# Substitutions in a minibinder against UPF0235 protein EXQ93_01820

The starting design is a 64-residue minibinder that sets its second helix against the strands of its target, UPF0235 protein EXQ93_01820, while its first helix meets a neighboring loop.

Target sequence: MPSGPCTATKDGVLIGFHLQPRASKPGPGPIATDSSGHGVLKARVPAPPTDGRANAALCEMIAKQLGVPKTQVRIERGETSRHKTVLVEGDLLGRCEAWLRDLAG

Starting design: QGFENYLRGLARARSPDEAEMIFELAFEDIADRAARSGGMSPRDRRELSELMAARDRALRRLAQ

Here is the predicted structure of the unmutated complex.
């Protein structure tokens, strides 16, 4: 069964992303499903991929979108990969799912 | 299963951006597999060809 990009854990919400650095049109979306059946959200950031700048831009976008401090958002897996898992600390699954519903349209 | 899921996703894509994203994910899976095997296999080439055709069909459908 396919799942959305968000997974609740004891530490917070894990969100799967496909990161596109150096994007001329920054912003989240769309959502697709990977080969393992997990939902992945496209994230376009203007920052270059080097020196963690794209990762920092991604975390900043997520923090802004969800209305949480940037310190609550970090890369959990995929630090050097375009396929990333981001952890958002806190009991925020409902807020995350609402955001993704709005993106899906 | 993964390959067929991507084809299904392309057939059901609701926007050009979604179709392009699905194709990107599928392409990266094939590229990763090819890299681990030292190059593109006949299977890799066949699947890529089918995915390209499916993406083109999706983009034409969505332009209407």
């Amino acid at each position: 069964m396919p799942s959305g990009p968000c997974t609740a854990t004891k530490d917070g919400v894990l969100i799967g992303f496909h990161l596109q650095p150096r994007a001329s049109k920054p912003g989240p979306g769309p959502i697709a499903t990977d080969s393992s059946g997990h939902g992945v959200l496209k994230a376009r950031v203007p920052a270059p991929p080097t020196d963690g700048r794209a990762n920092a831009a991604l975390c900043e976008m997520i923090a802004k979108q969800l209305g949480v401090p940037k310190t609550q958002v970090r890369i959990e897996r995929g630090e050097t990969s375009r396929h990333k898992t981001v952890l958002v600390e806190g009991d925020l699954l409902g807020r995350c799912e609402a955001w993704l519903r709005d993106l899906a349209g | 299963q993964g390959f067929e899921n991507y084809l299904r996703g392309l057939a059901r894509a609701r926007s050009p951006d979604e179709a392009e994203m699905i194709f990107e994910l599928a392409f990266e899976d094939i590229a990763d597999r090819a890299a681990r095997s030292g190059g593109m296999s006949p299977r890799d080439r066949r699947e890529l060809s089918e995915l390209m055709a499916a993406r083109d069909r999706a983009l034409r459908r969505l332009a209407q």

On the binder's second helix, Met21 rests on a target patch formed by Pro30, Ile31, Ala32, Val40, Leu41 and Lys42. Around it, binder Asp17, Glu24 and Glu28 form salt bridges with target Arg44, Lys42 and Arg82, respectively. From the first helix, binder Tyr6 lies against target Asp34 and Ser35 and hydrogen-bonds to the Ser35 backbone.

All structures and effects on binding here are computed from a modelled interface, not measured. Each design alters the parent, meaning the best design so far.

## Design 1: E28A

Is the E28A variant expected to keep, gain or lose binding to the target?

Prediction: It is likely to lose binding. Binder Glu28 leans on target His18, hydrogen-bonds to His18 and His83, and pairs with Arg82. Alanine has neither the charge nor the polar reach to do this, which may explain why the variant cannot be placed reliably on the target. Glu28 stays.

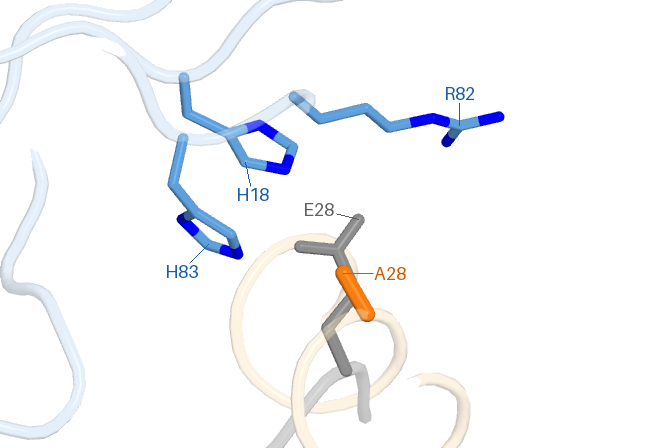
E28A beside target His18, Arg82 and His83, with the old side chain gray, the new one orange and target residues blue. The close-ups each come from a single predicted structure, whose polar contacts are dashed; a bond that most other predictions lack is treated as absent in the text.

## Design 2: R14F

Relative to the parent, would R14F raise or lower binding?

Prediction: Lower it, most likely. Arg14 sits in a binder loop and only grazes target Ala104. With phenylalanine, the binder's placement becomes uncertain, a result that so faint a contact does not explain. The parent stands.

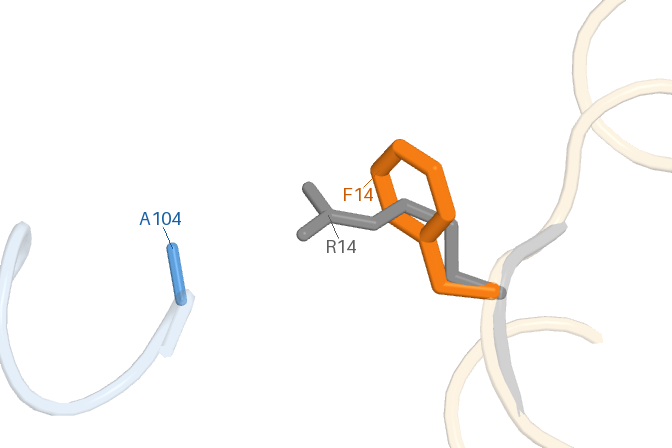
R14F overlaid on the parent's pose, with target Ala104.

## Design 3: M21S

With M21S, is binding tightened or loosened?

Prediction: Loosened, by the look of it. Binder Met21 spreads a long, nonpolar side chain over the target patch that includes Pro30, Ala32 and Val40. Small, polar serine probably leaves that surface poorly covered, and no dependable arrangement of the complex emerges. The substitution is dropped.

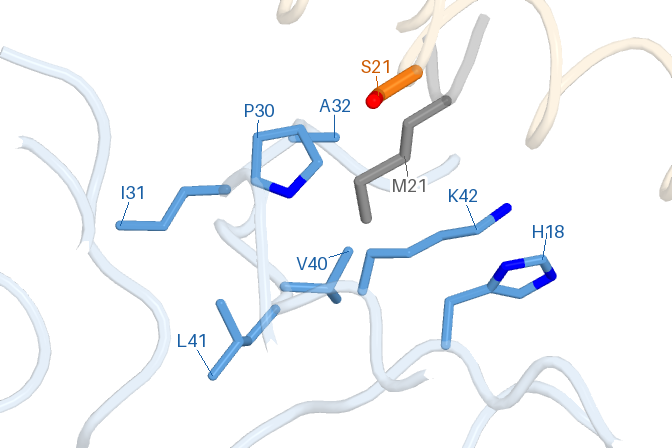
M21S with target His18, Pro30, Ile31, Ala32, Val40, Leu41 and Lys42.

## Design 4: E28Q

Does E28Q make this a better binder?

Prediction: No, it is expected to be a worse one. Glutamine keeps the size of binder Glu28 and can still hydrogen-bond, but it cannot form the salt bridge to target Arg82. The variant's pose is unresolved, as with alanine, suggesting that the negative charge matters in this parent. Glutamate is retained.

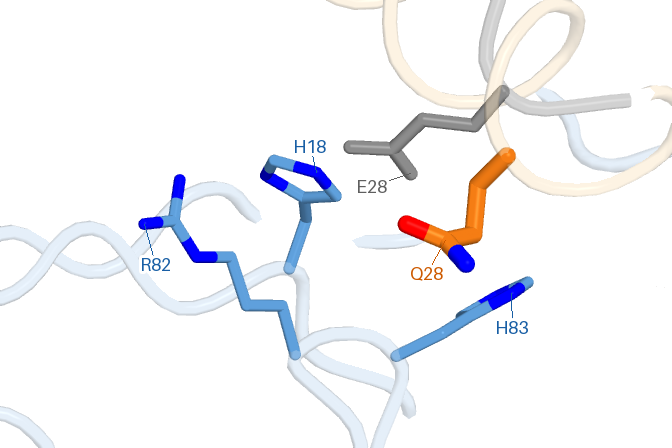
E28Q with target His18, Arg82 and His83.

## Design 5: D17H

What does D17H do to affinity for the target?

Prediction: It lowers the computed affinity. Asp17, early in the binder's second helix, touches target Pro30 and pairs with Arg44. Histidine is bulkier and mostly neutral, so it presumably forfeits that attraction, though the complex is too uncertain to show its contacts. Asp17 remains.

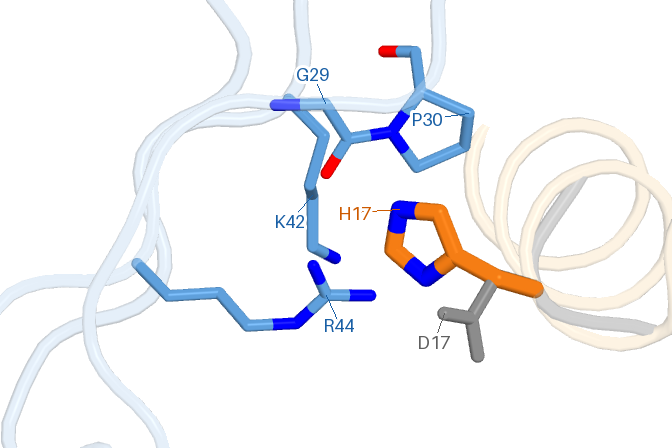
D17H overlaid on the parent's pose, with target Gly29, Pro30, Lys42 and Arg44.

## Design 6: L25Y

Claim: the L25Y variant and the parent bind about equally. True or false?

Prediction: False; the variant is predicted to bind worse. Binder Leu25, a helical turn beyond Met21, rests against target His18. Tyrosine yields no trustworthy pose, perhaps because its long, rigid ring fits badly where leucine lies. Leucine is kept.

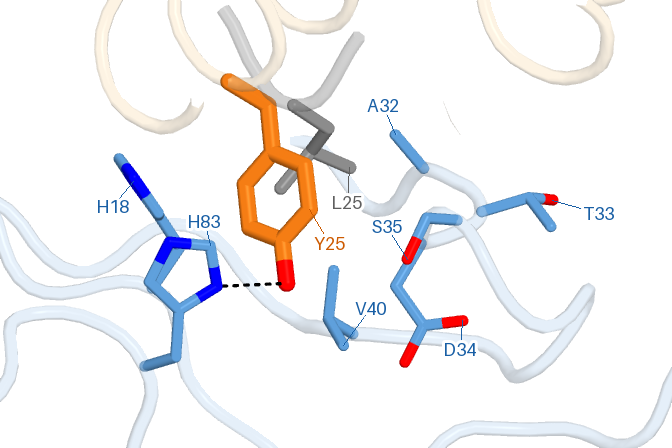
L25Y with target His18, Ala32, Thr33, Asp34, Ser35, Val40 and His83.

## Design 7: R14W

Should we expect the R14W variant to keep, gain or lose binding?

Prediction: It is likely to lose binding. Tryptophan, like phenylalanine, leaves the docking in doubt, and binder Arg14's glancing contact with target Ala104 again offers little explanation. This binder loop may simply favor a flexible, charged side chain over an aromatic one. Arg14 stays.

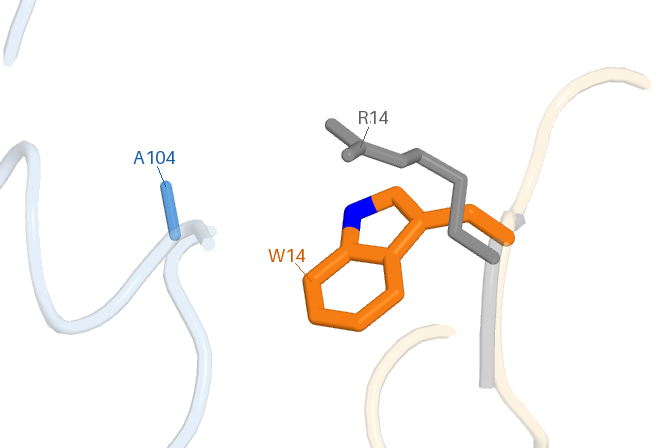
R14W with target Ala104.

## Design 8: E24D

Compared with the parent, would E24D raise or lower binding?

Prediction: Lower it, most likely. Binder Glu24 reaches from the second helix to pair with target Lys42. Aspartate has the same charge but is a methylene shorter, and the variant finds no convincing position. Reach therefore seems to matter here, and the parent is unchanged.

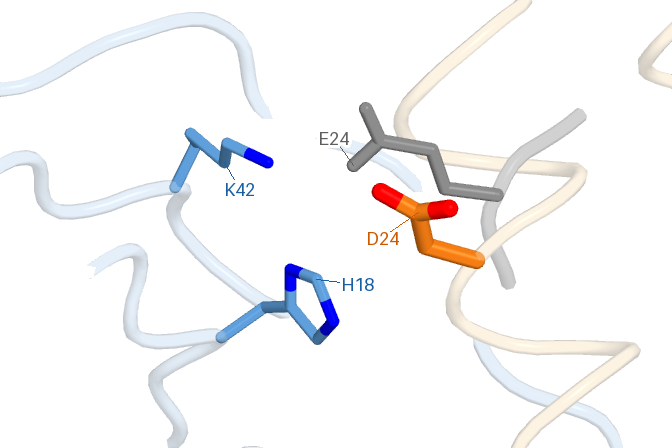
E24D with target His18 and Lys42.

## Design 9: E18R

Does E18R tighten or loosen the hold on the target?

Prediction: It appears to loosen it. Binder Glu18, on the second helix, lies against target Pro30. Arginine adds length and reverses the charge facing a surface that already carries target Lys42 and Arg44. Either change could be responsible, and there is no reliable pose to distinguish them. The substitution is discarded.

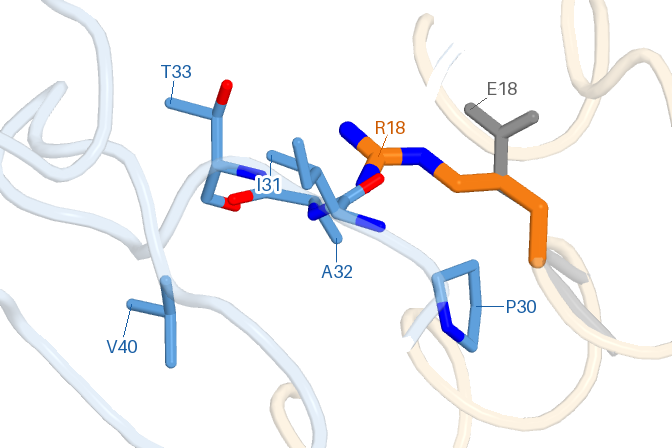
E18R overlaid on the parent's pose, with target Pro30, Ile31, Ala32, Thr33 and Val40.

## Design 10: E18Q

Does E18Q make this a better binder?

Prediction: Yes, modelled binding improves. Binder Gln18 keeps the contact with target Pro30 and adds a hydrogen bond to the backbone of Ile31. Unlike glutamate, its amide can donate to a backbone carbonyl, and unlike arginine, it does so without extra bulk or positive charge. That plausibly accounts for the gain, and this design becomes the parent.

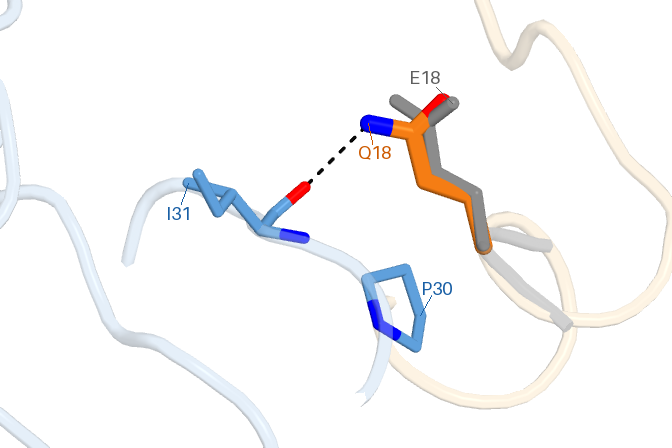
E18Q with target Pro30 and Ile31.

## Design 11: E28W

What happens to affinity with E28W?

Prediction: The expected affinity falls sharply. In this parent, binder Glu28 touches and hydrogen-bonds to target His18 and pairs with Arg82. Tryptophan puts a large ring system at this polar site, and the complex loses any well-defined arrangement. Loss of the carboxylate is again a likely cause, perhaps compounded by crowding. Glu28 stays.

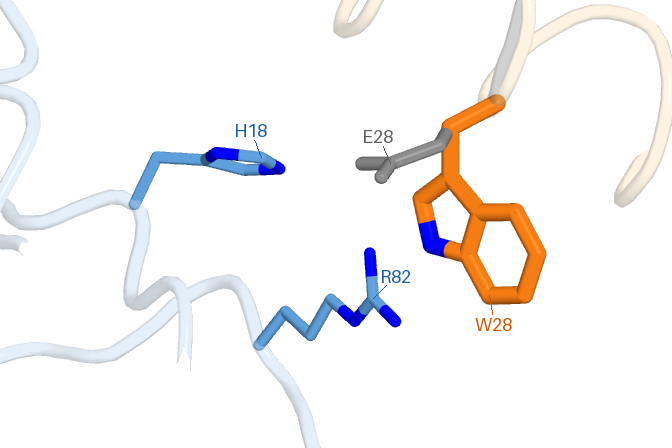
E28W overlaid on the parent's pose, with target His18 and Arg82.

## Design 12: M21F

Claim: M21F leaves binding about equal to the parent's. True or false?

Prediction: False; the variant is predicted to bind better. The parent's Met21 contacts target Pro30, Ala32, Val40, Leu41 and Lys42. Phe21 keeps all of these and also reaches target His18 and Ile31. Together with the serine result, this suggests that the patch rewards broad hydrophobic coverage. M21F joins E18Q in the parent.

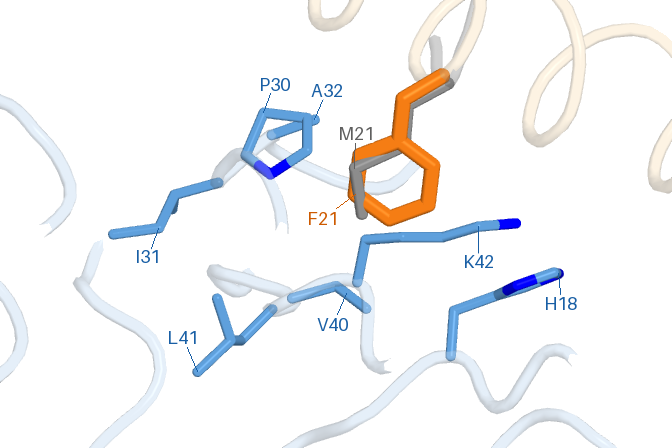
M21F with target His18, Pro30, Ile31, Ala32, Val40, Leu41 and Lys42.

## Design 13: L25I

Is the L25I variant expected to keep, gain or lose binding?

Prediction: It is likely to lose binding. Binder Leu25 sits against target His18, whereas Ile25 gives up that contact and merely brushes Ala32 and Asp34. Isoleucine is equally large but branches closer to the backbone, so shape appears to matter, as it may with tyrosine. Leu25 remains.

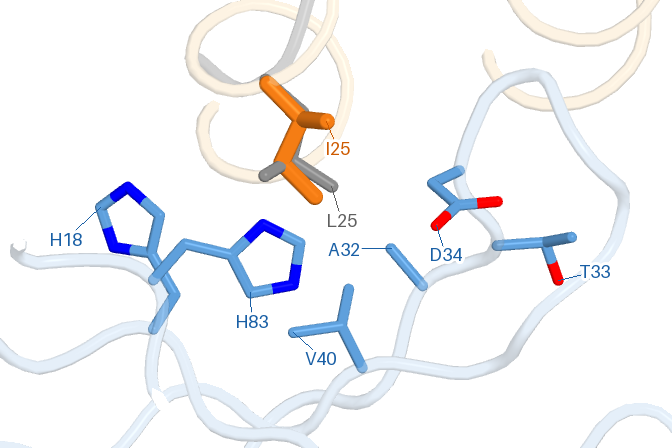
L25I with target His18, Ala32, Thr33, Asp34, Val40 and His83.

## Design 14: N5I

Relative to the parent, would N5I raise or lower binding?

Prediction: Raise it, most likely. Asn5, on the binder's first helix, scarcely reaches target Ser35, while Ile5 nestles against both Thr33 and Ser35. Elsewhere, binder Glu28 loses its salt bridge to target Arg82, but the new packing apparently outweighs that cost. N5I is carried forward with E18Q and M21F.

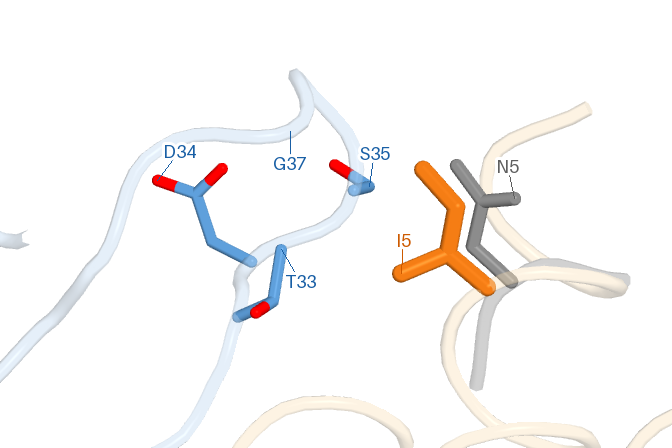
N5I with target Thr33, Asp34, Ser35 and Gly37.

## Design 15: I5M

With I5M, is binding tightened or loosened?

Prediction: Loosened, by the look of the model. Binder Met5 contacts target Gly37 in place of Thr33 and Ser35. Both side chains are nonpolar, so isoleucine's compact, branched shape probably suits this spot better than a long, flexible one. Ile5 is kept.

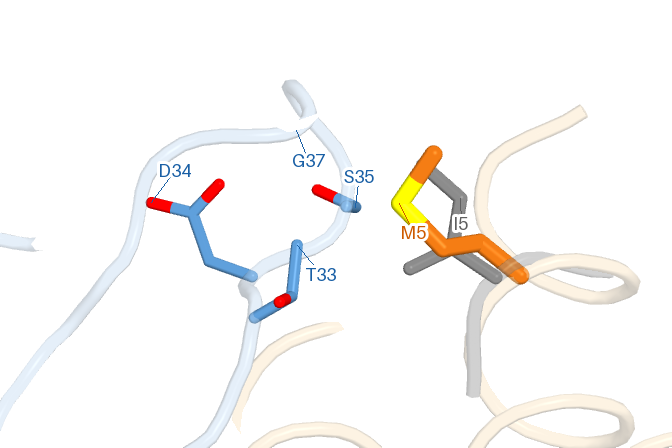
I5M with target Thr33, Asp34, Ser35 and Gly37.

## Design 16: D29T

Does D29T make this a better binder?

Prediction: No, it is expected to be a far worse one. Binder Asp29, on the second helix, hydrogen-bonds to Ser35 in the target's loop. With threonine, the binder has no credible placement. A neutral hydroxyl may be a poor replacement for the carboxylate, and threonine's branching may also strain the helix. Asp29 stays.

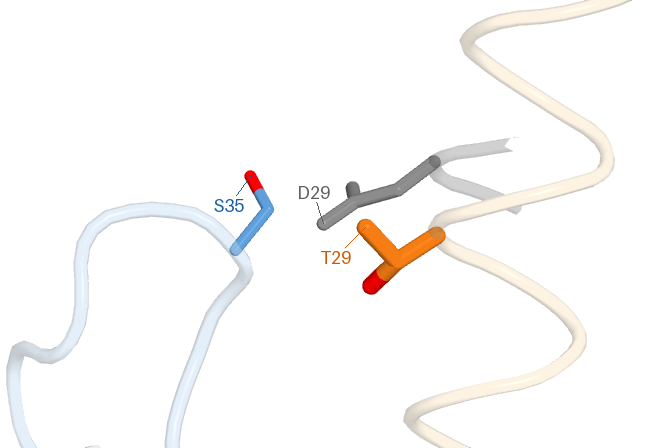
D29T with target Ser35.

## What this target wants from a binder

The best design combines N5I, E18Q and M21F. It is predicted to bind far better than the starting design, and its interface is modelled with confidence.

Final sequence: QGFEIYLRGLARARSPDQAEFIFELAFEDIADRAARSGGMSPRDRRELSELMAARDRALRRLAQ

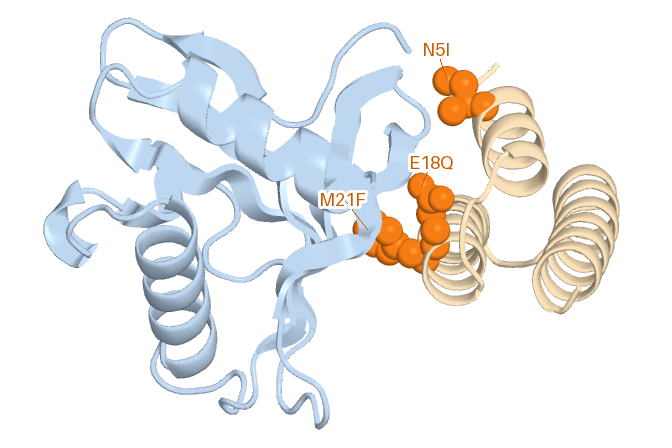
The whole final complex, with the target pale blue, the binder pale orange and the side chains that differ from the start as orange spheres.

The predictions favor a broad hydrophobic side chain at binder position 21, where phenylalanine covers the target's strands, with leucine at 25 against target His18. Around target Ser35, they favor a branched nonpolar residue at binder position 5 and a hydrogen-bonding aspartate at 29. Binder Tyr6 also holds this loop, although no substitution tests it. At binder position 18, they prefer a neutral amide that bonds to the backbone of target Ile31.

They also favor keeping the surrounding acids: binder Asp17 for target Arg44, binder Glu24 for target Lys42 and His18, and binder Glu28 for target His18 and His83, even though its bridge to Arg82 is absent from the final design.

Predicted binding suffers when those acids are neutralized or shortened, or when the binder carries serine at 21, arginine at 18, an aromatic at 14 or a differently shaped side chain at 5 or 25. The largest predicted losses come from tryptophan at 28 and threonine at 29.